A binder for this bacterial protein tyrosine phosphatase faces a mixed chemical problem. The site is mostly loops, where aromatic rings that invite nonpolar packing sit among backbone groups and positive charges that need polar partners. Structures and binding outcomes here are all computed, with no affinity experiment behind them.

Target sequence: MTKVLFVCMGNICRSPMAEGMFRKAIQDAGLDRDVETDSAGTHAYHIGSAPDPRARQAARQRGADISGLRGRKVADDDFERFDYILVMDGDNYNRLIQRAPAHHHGKIRRLLSFSRKYPNLDVVDPYYGGTQGFEENLDMIEDAVQGLIREITGDTQVKMRSGS

Starting binder: MSPAQLRRRARELIRLLRRLAREAARFGVEEAARLVDIFLEYLGVLRREGGIVTDDTVQDLEDLARMIQRAIRRERRRRAAAQ

Predicted structure:
């Protein structure tokens, strides 16, 4: 079981969209029994809130239903539980590095490091960019989650054996 | 910090955040408007959690104040450059 956590500041825009798109891609690839997905925020500002309506609409138009997700803050246990802790931007990265024990720092990576099309960009906060900002973020997220699946499938294939 | 010290610091930060929110509104700093909404929502979160203040609470309030201050300073620079 591979465990993946997506992280942004408030856990109501970027990280719920990434969680939803990844969950859809995992389901489409037939990997939903092999991968656990979640998302969280670096700060507690929106604990308990549903994702931003614009994020929900944009994800839904791409086939991902995130309406049931609720914001939470990254817990100390997350650094132990998750194999991948994928941040949206440099501020998210820096905040988690300050909290995480040093031996877990290797788990904390930028989401777009898995992207072939957008490898040196951040998934920027879309709040100020209108509908286009959400769509641009989803284009980047979609590409990155395919790259992430390729990495996970490679690791899974190495560890999986034929037969049961 | 002690629980009493944390509560005093949080009150100081909330007062600062209220002043920053008023300043952002008076000068029409759009970038800060979202951060002010985040501040107001966070006060609701704190109330729902029984008003308990931890080191994390103080840190989250400090980060928010810094973000709003940066937004206000950035807007002031933009206006100065346009004159």
């Amino acid at each position: 079981m591979t465990k993946v956590l997506f992280v942004c500041m408030g856990n109501i825009c970027r990280s719920p969209m990434a969680e939803g798109m990844f969950r859809k891609a995992i389901q489409d690839a037939g990997l939903d029994r092999d991968v656990e997905t979640d998302s969280a925020g670096t700060h507690a500002y929106h604990i308990g809130s549903a994702p931003d309506p614009r994020a929900r609409q944009a994800a839904r138009q791409r086939g991902a239903d995130i309406s049931g997700l609720r914001g939470r803050k990254v817990a100390d246990d997350d650094f132990e539980r998750f194999d991948y802790i994928l941040v949206m931007d440099g501020d998210n990265y820096n905040r988690l590095i300050q909290r995480a024990p040093a031996h877990h720092h290797g788990k904390i990576r930028r989401l777009l490091s898995f992207s072939r099309k957008y490898p040196n960009l951040d998934v920027v906060d879309p709040y100020y960019g209108g509908t286009q900002g959400f769509e641009e973020n989803l284009d980047m997220i979609e590409d990155a989650v395919q790259g992430l699946i390729r990495e996970i499938t490679g690791d899974t294939q190495v560890k999986m054996r034929s037969g049961s | 910090m002690s629980p009493a010290q944390l509560r005093r610091r949080a009150r100081e930060l909330i007062r600062l955040l209220r002043r920053l929110a008023r300043e952002a509104a008076r000068f029409g700093v759009e970038e800060a408007a979202r951060l002010v909404d985040i501040f107001l929502e966070y006060l609701g979160v704190l109330r729902r959690e029984g008003g308990i203040v931890t080191d994390d609470t103080v840190q989250d309030l400090e980060d928010l104040a810094r973000m709003i201050q940066r937004a206000i300073r950035r807007e002031r620079r933009r206006r100065a450059a346009a004159q």

The binder meets the target with its second and third helices. Each design is compared with the parent sequence, meaning the best one so far.

## Positions 41 and 60

What follows from E to H at position 41 and D to Y at position 60? Predicted affinity falls sharply, with no reliable bound structure. The parent's E41, in helix 2, hydrogen-bonds to target S49. Its D60, in helix 3, bonds to the target's A44 backbone and forms salt bridges with K73 and R95. Tyrosine is bulky and uncharged, so it probably fits that spot poorly, though either substitution could be responsible.

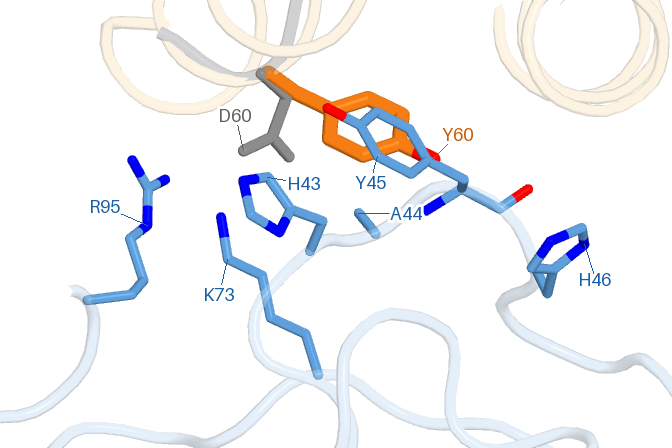
D to Y at position 60, overlaid on the parent pose near target H43, A44, K73 and R95, with the old side chain gray, the new orange and the target blue. These views use one predicted model apiece and draw its polar contacts as dashes; the text counts only contacts that most of the models share.

## Positions 8 and 71

How does the binder respond to R to A at position 8 and A to F at position 71? Predicted affinity rises, and both substitutions carry forward. Neither position, in helices 1 and 3 respectively, contacts the target steadily before or after. Binder L64 gains a backbone hydrogen bond with target Y45, suggesting an indirect adjustment of the fit.

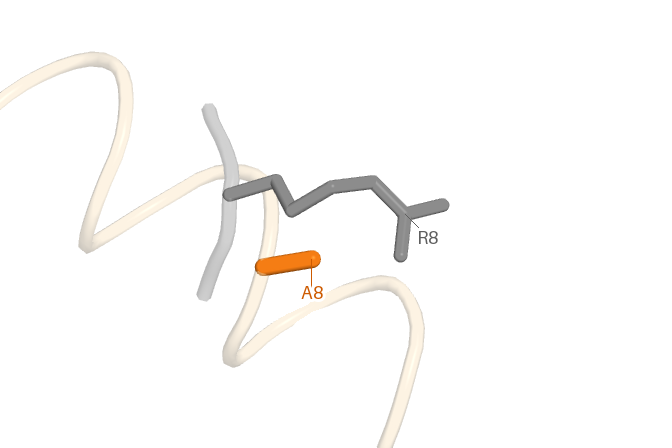
R to A at position 8, with no target residue close enough to draw.

## Positions 41 and 56

What about E to L at position 41 with D to E at position 56? The pair is predicted to be severely damaging, leaving the binding geometry uncertain. Leucine cannot reproduce the hydrogen bonds from binder E41 to target H46 and S49. Binder D56, in helix 3, only grazes target K73 and R95, so losing E41 seems the likelier cause.

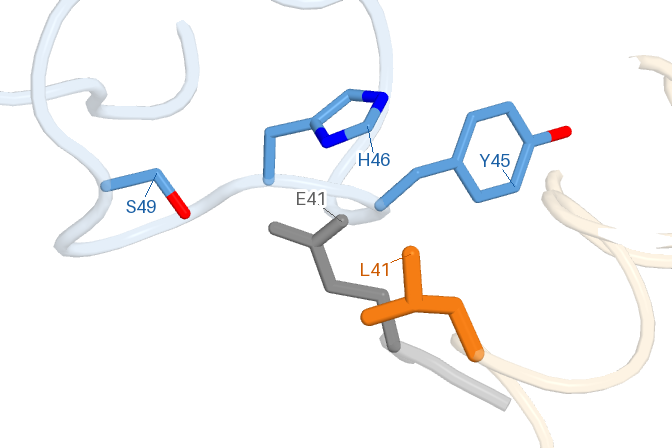
E to L at position 41, beside target Y45, H46 and S49.

## Positions 56 and 63

Does it matter if D becomes E at both positions 56 and 63? Predicted affinity is far lower, and no dependable pose emerges. Binder D63, in helix 3, hydrogen-bonds to target H43 and pairs with R95. Both substitutions preserve charge while adding a methylene, so side-chain reach may matter at one or both positions.

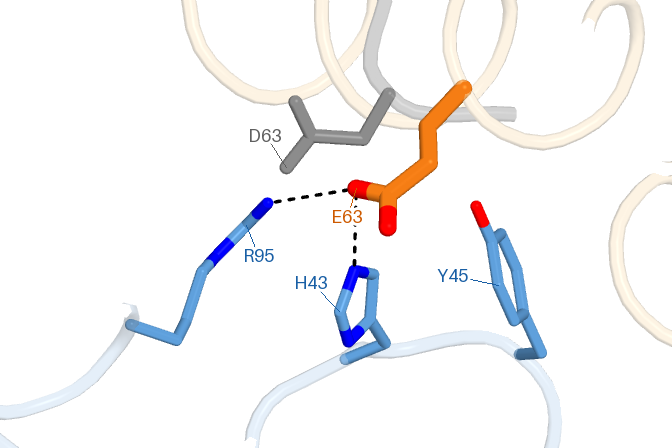
D to E at position 63, beside target H43, Y45 and R95.

## Positions 48 and 60

How do R to F at position 48 and D to Y at position 60 fare? Predicted affinity drops steeply, and the binder's placement becomes doubtful. Its R48, in helix 2, donates a hydrogen bond to the target's I47 backbone, which a phenyl ring cannot do. The salt bridges of binder D60 are also forfeited, so the blame cannot be divided.

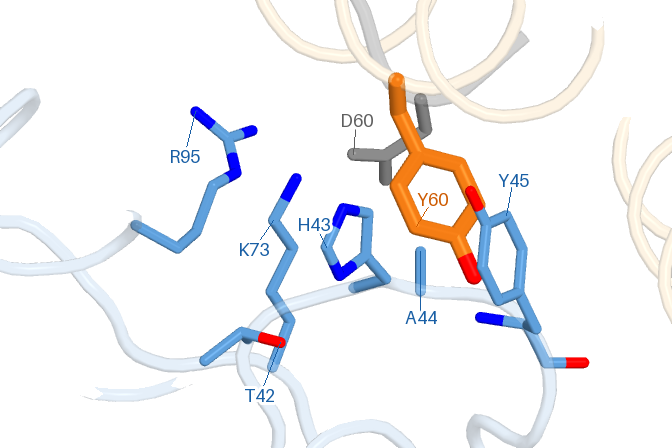
D to Y at position 60, overlaid on the parent pose near target A44, K73 and R95.

## Positions 41 and 49

What comes of E to W at position 41 and E to D at position 49? Predicted affinity is much lower. Binder W41 lies against target H46 and S49, trading the glutamate's hydrogen bonds to them for bonds to the Y45 and I47 backbone. Binder position 49 loses only a faint contact with target I47. The new bonds apparently do not make up for the lost carboxylate.

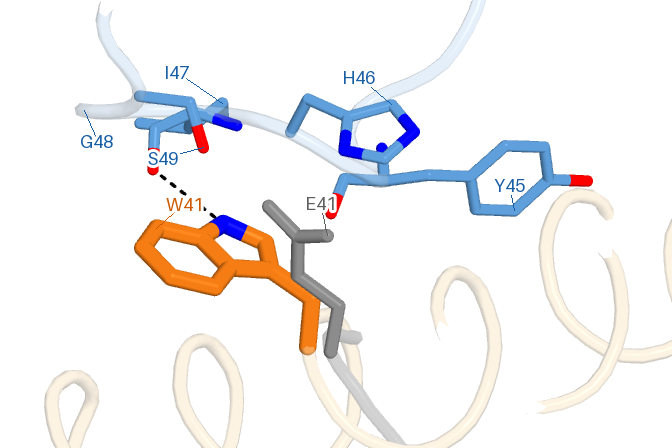
E to W at position 41, along target Y45 through S49.

## Positions 41 and 45

And E to L at position 41 with V to A at position 45? This design is predicted to be heavily damaged, without a credible pose. The hydrogen bonds of binder E41 are again sacrificed, while alanine offers less surface than binder V45, which rests on target I47. Helix 2 plausibly loses both polar and nonpolar support.

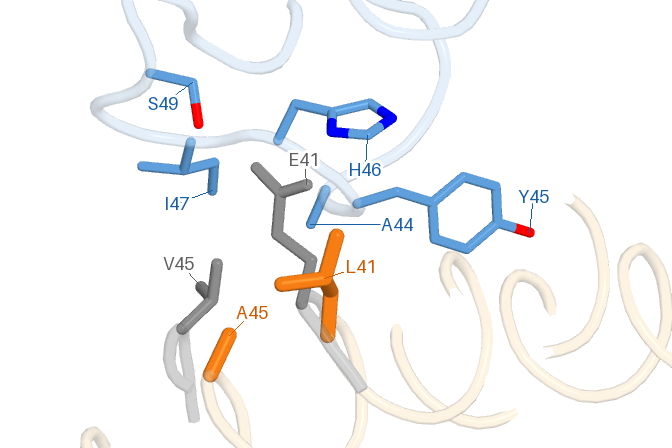
E to L at position 41 and V to A at position 45, near target H46, I47 and S49.

## Positions 31 and 59

What is the effect of E to D at position 31 and Q to M at position 59? They are predicted to be tolerated, with no clear gain, so the parent stays. Binder D31, in helix 2, still meets target Y128, and M59, in helix 3, leans on target R95, which glutamine only brushed. Binder L35 and I38 add aromatic contacts, perhaps offset by binder R34 approaching the similarly charged target R54.

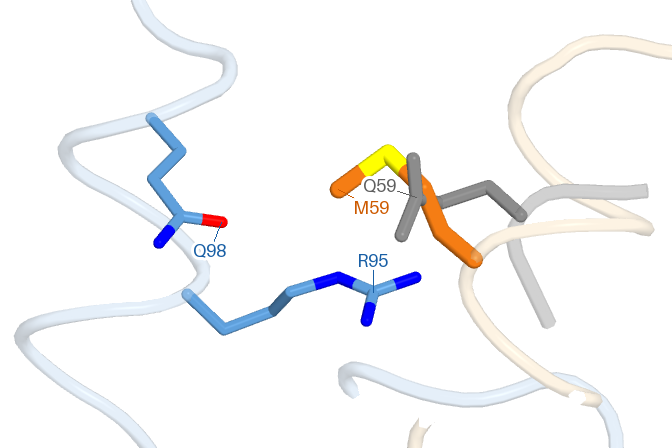
Q to M at position 59, near target R95 and Q98.

## Positions 49, 55 and 59

What happens with E to Q at position 49, D to E at position 55 and Q to E at position 59? The combination is predicted to be advantageous and becomes the parent sequence. Binder Q49 stays at the fringe of target I47, while E55 and E59 have no lasting target contact. An added acid near target R95 might help electrostatically, but the contacts do not explain the gain.

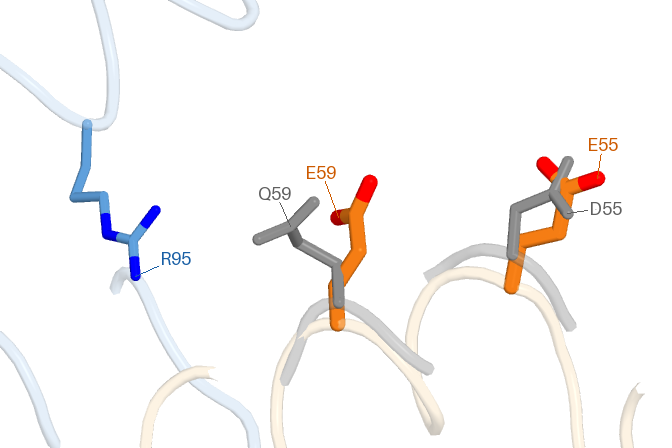
Q to E at position 59 and D to E at position 55, with target R95.

## Positions 31 and 38

How does E to D at position 31 combine with I to A at position 38? Predicted affinity falls a long way, and the pose is unresolved. Binder I38, in helix 2, covers target Y45 with a branched hydrocarbon that alanine lacks. Since D31 appears in a tolerated design, this lost packing is the stronger suspect.

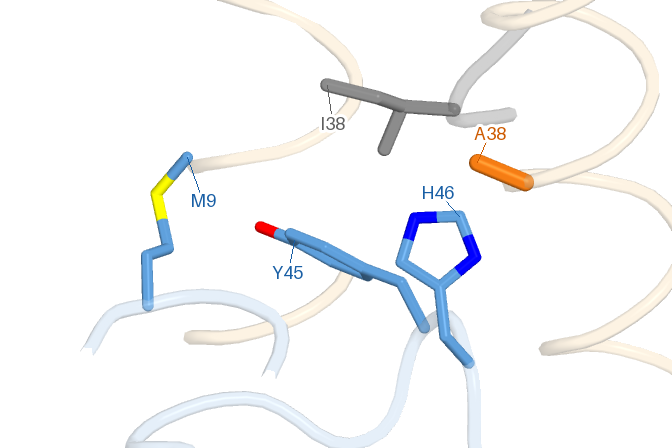
I to A at position 38, near target M9, Y45 and H46.

## Positions 34, 45 and 63

What of R to Q at position 34, V to L at position 45 and D to S at position 63? Predicted affinity is far lower, with no trustworthy complex. In the parent, R34 in helix 2 lies against target Y127 and Y128, and V45 against target H46 and I47. Both surfaces are reshaped, and serine cannot keep the salt bridge from binder D63 to target R95. Any of these could contribute.

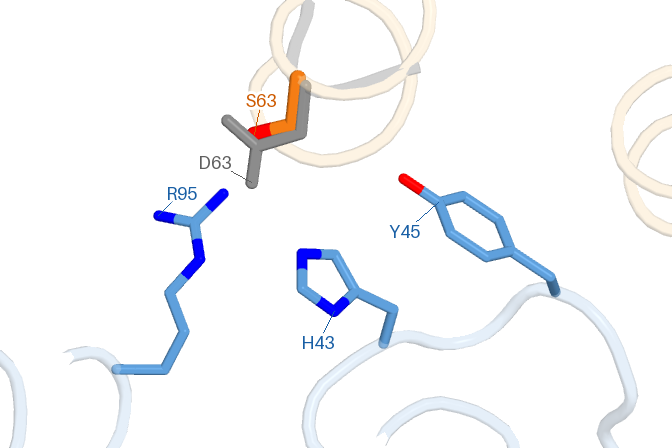
D to S at position 63, overlaid on the parent pose near target H43, Y45 and R95.

## Positions 34, 63 and 67

Where do R to Y at position 34, D to V at position 63 and M to Q at position 67 lead? They are predicted to be very damaging, and no convincing pose forms. A rigid ring replaces the flexible arginine beside target Y127 and Y128, and valine cannot bond to target H43 or R95. Glutamine also brings polarity where binder M67, in helix 3, touches target M9 and Y45. These possible costs cannot be separated.

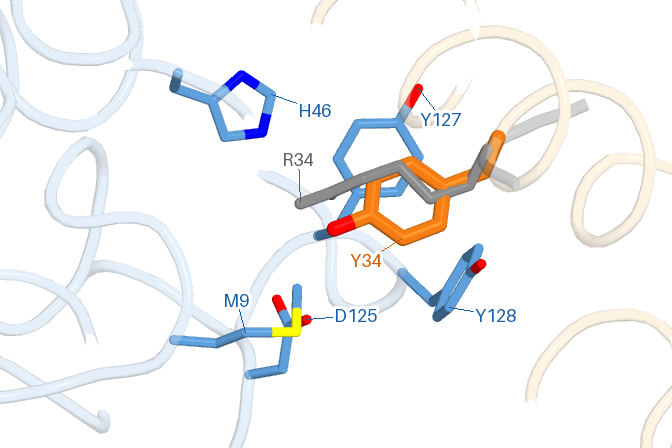
R to Y at position 34, overlaid on the parent pose near target D125, Y127 and Y128.

## Positions 49 and 60

What results from Q to M at position 49 and D to N at position 60? Predicted affinity plunges, and the bound arrangement is uncertain. Binder Q49 hardly reaches target I47, which points toward position 60. Asparagine retains aspartate's size but cannot form its salt bridge with target K73, suggesting that the charge itself matters.

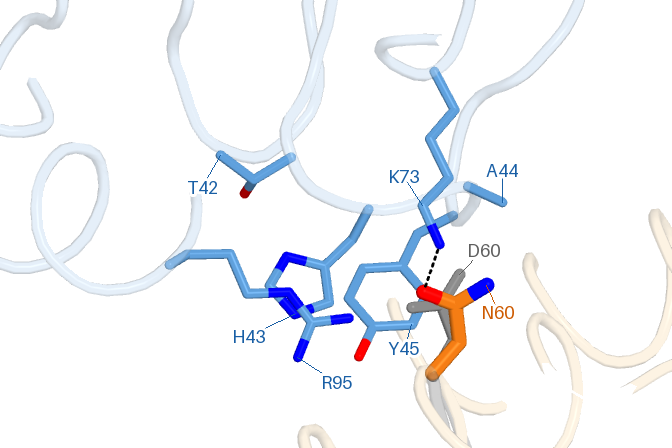
D to N at position 60, near target A44, K73 and R95.

## Positions 26 and 29

How do R to E at position 26 and V to T at position 29 affect the design? Predicted affinity is higher, and both are kept. These positions, in helix 1 and the following loop, have no steady target contact in either form. However, binder R34 gains a backbone hydrogen bond with target Y127, and binder L35 meets target Y128. That may outweigh R34 nearing target R54 and binder M67 leaving target Y45.

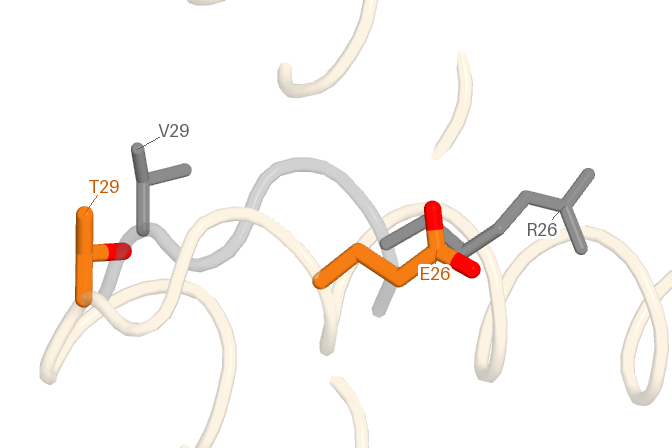
R to E at position 26 and V to T at position 29, with no target residue close enough to draw.

## Positions 31 and 56

What follows when E becomes L at position 31 and D becomes L at position 56? Predicted affinity falls substantially. Binder L31 still touches target Y128, but L56 exchanges this parent's salt bridge with target K73 for packing against R99. Binder R34 also loses its backbone bond with target Y127. Nonpolar contact seems a poor replacement for these interactions.

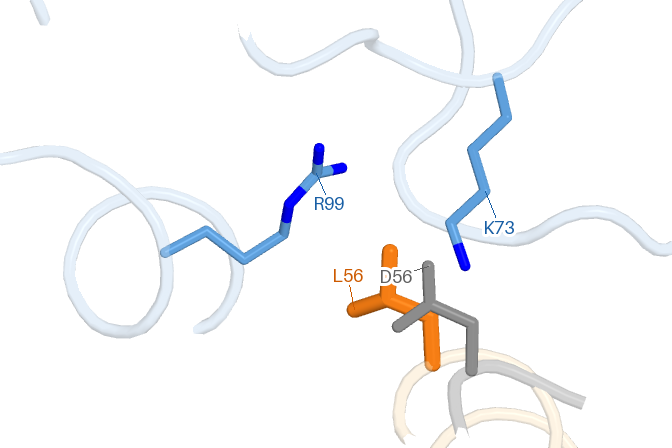
D to L at position 56, near target K73 and R99.

## Positions 34 and 42

How do R to H at position 34 and Y to F at position 42 compare with the parent? Their predicted affinity is much lower. Binder F42, in helix 2, preserves the packing on target A44 and Y45. The shorter H34 still touches target Y127 but loses the hydrogen bonds and the contact with Y128, from which binder L35 and I38 also withdraw. Arginine's reach probably supports this patch.

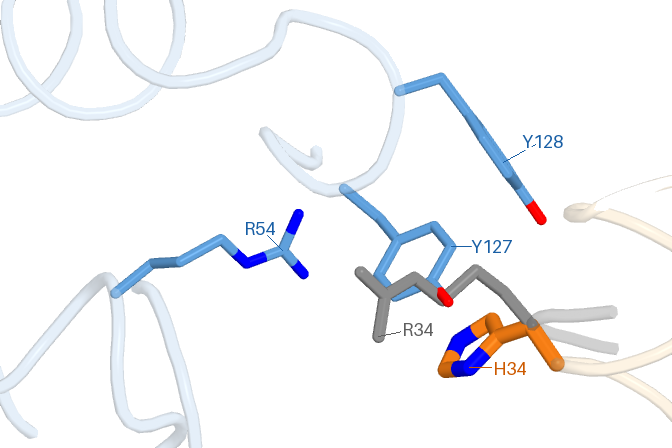
R to H at position 34, near target R54, Y127 and Y128.

## Positions 30, 41 and 42

What about E to R at position 30, E to K at position 41 and Y to F at position 42? The set is predicted to be strongly damaging. Binder R30 gains a bond to the target's Y128 backbone, R34 pairs with target D125, and F42 keeps its packing. But binder K41 loses the hydrogen bond to target S49, and L35 leaves target Y128. Turning two acids into bases may be costly near a positively charged site.

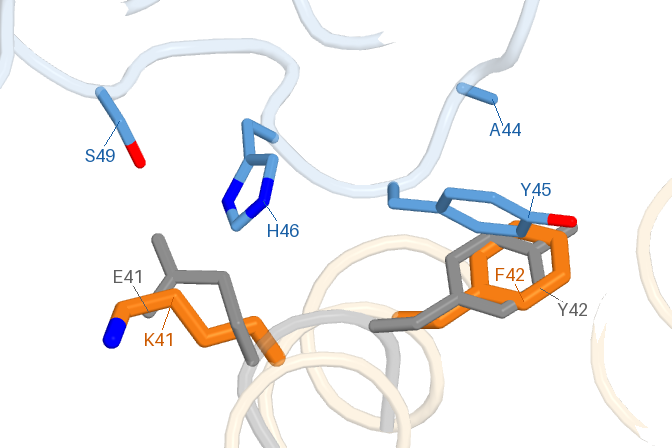
Y to F at position 42 and E to K at position 41, near target A44, Y45, H46 and S49.

## What the predictions favor

The best design carries A8, E26, T29, Q49, E55, E59 and F71, and its predicted affinity is far higher than the starting binder's.

Final sequence: MSPAQLRARARELIRLLRRLAREAAEFGTEEAARLVDIFLEYLGVLRRQGGIVTEDTVEDLEDLARMIQRFIRRERRRRAAAQ

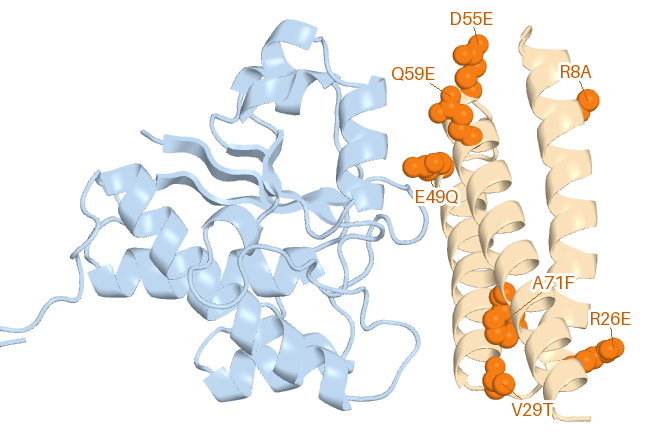
The final complex, with the target pale blue, the binder pale orange and side chains that differ from the start as orange spheres.

The predictions favor short acids at binder positions 56, 60 and 63, facing target K73, R95 and H43, with E59 also pairing with R95 in the final model. They favor glutamate at binder position 41 beside target H46 and S49, and arginines at 34 and 48 reaching the target's Y127 and I47 backbone. Binder L35, I38, Y42, V45, L64 and M67 supply nonpolar surface against the target's tyrosines, I47 and M9.

Because substitutions come in groups, individual preferences remain inferences. The gains arise at peripheral positions, while the central side chains stay intact. The predictions argue against neutralizing or lengthening the central acids, replacing E41 or R34, or shrinking I38.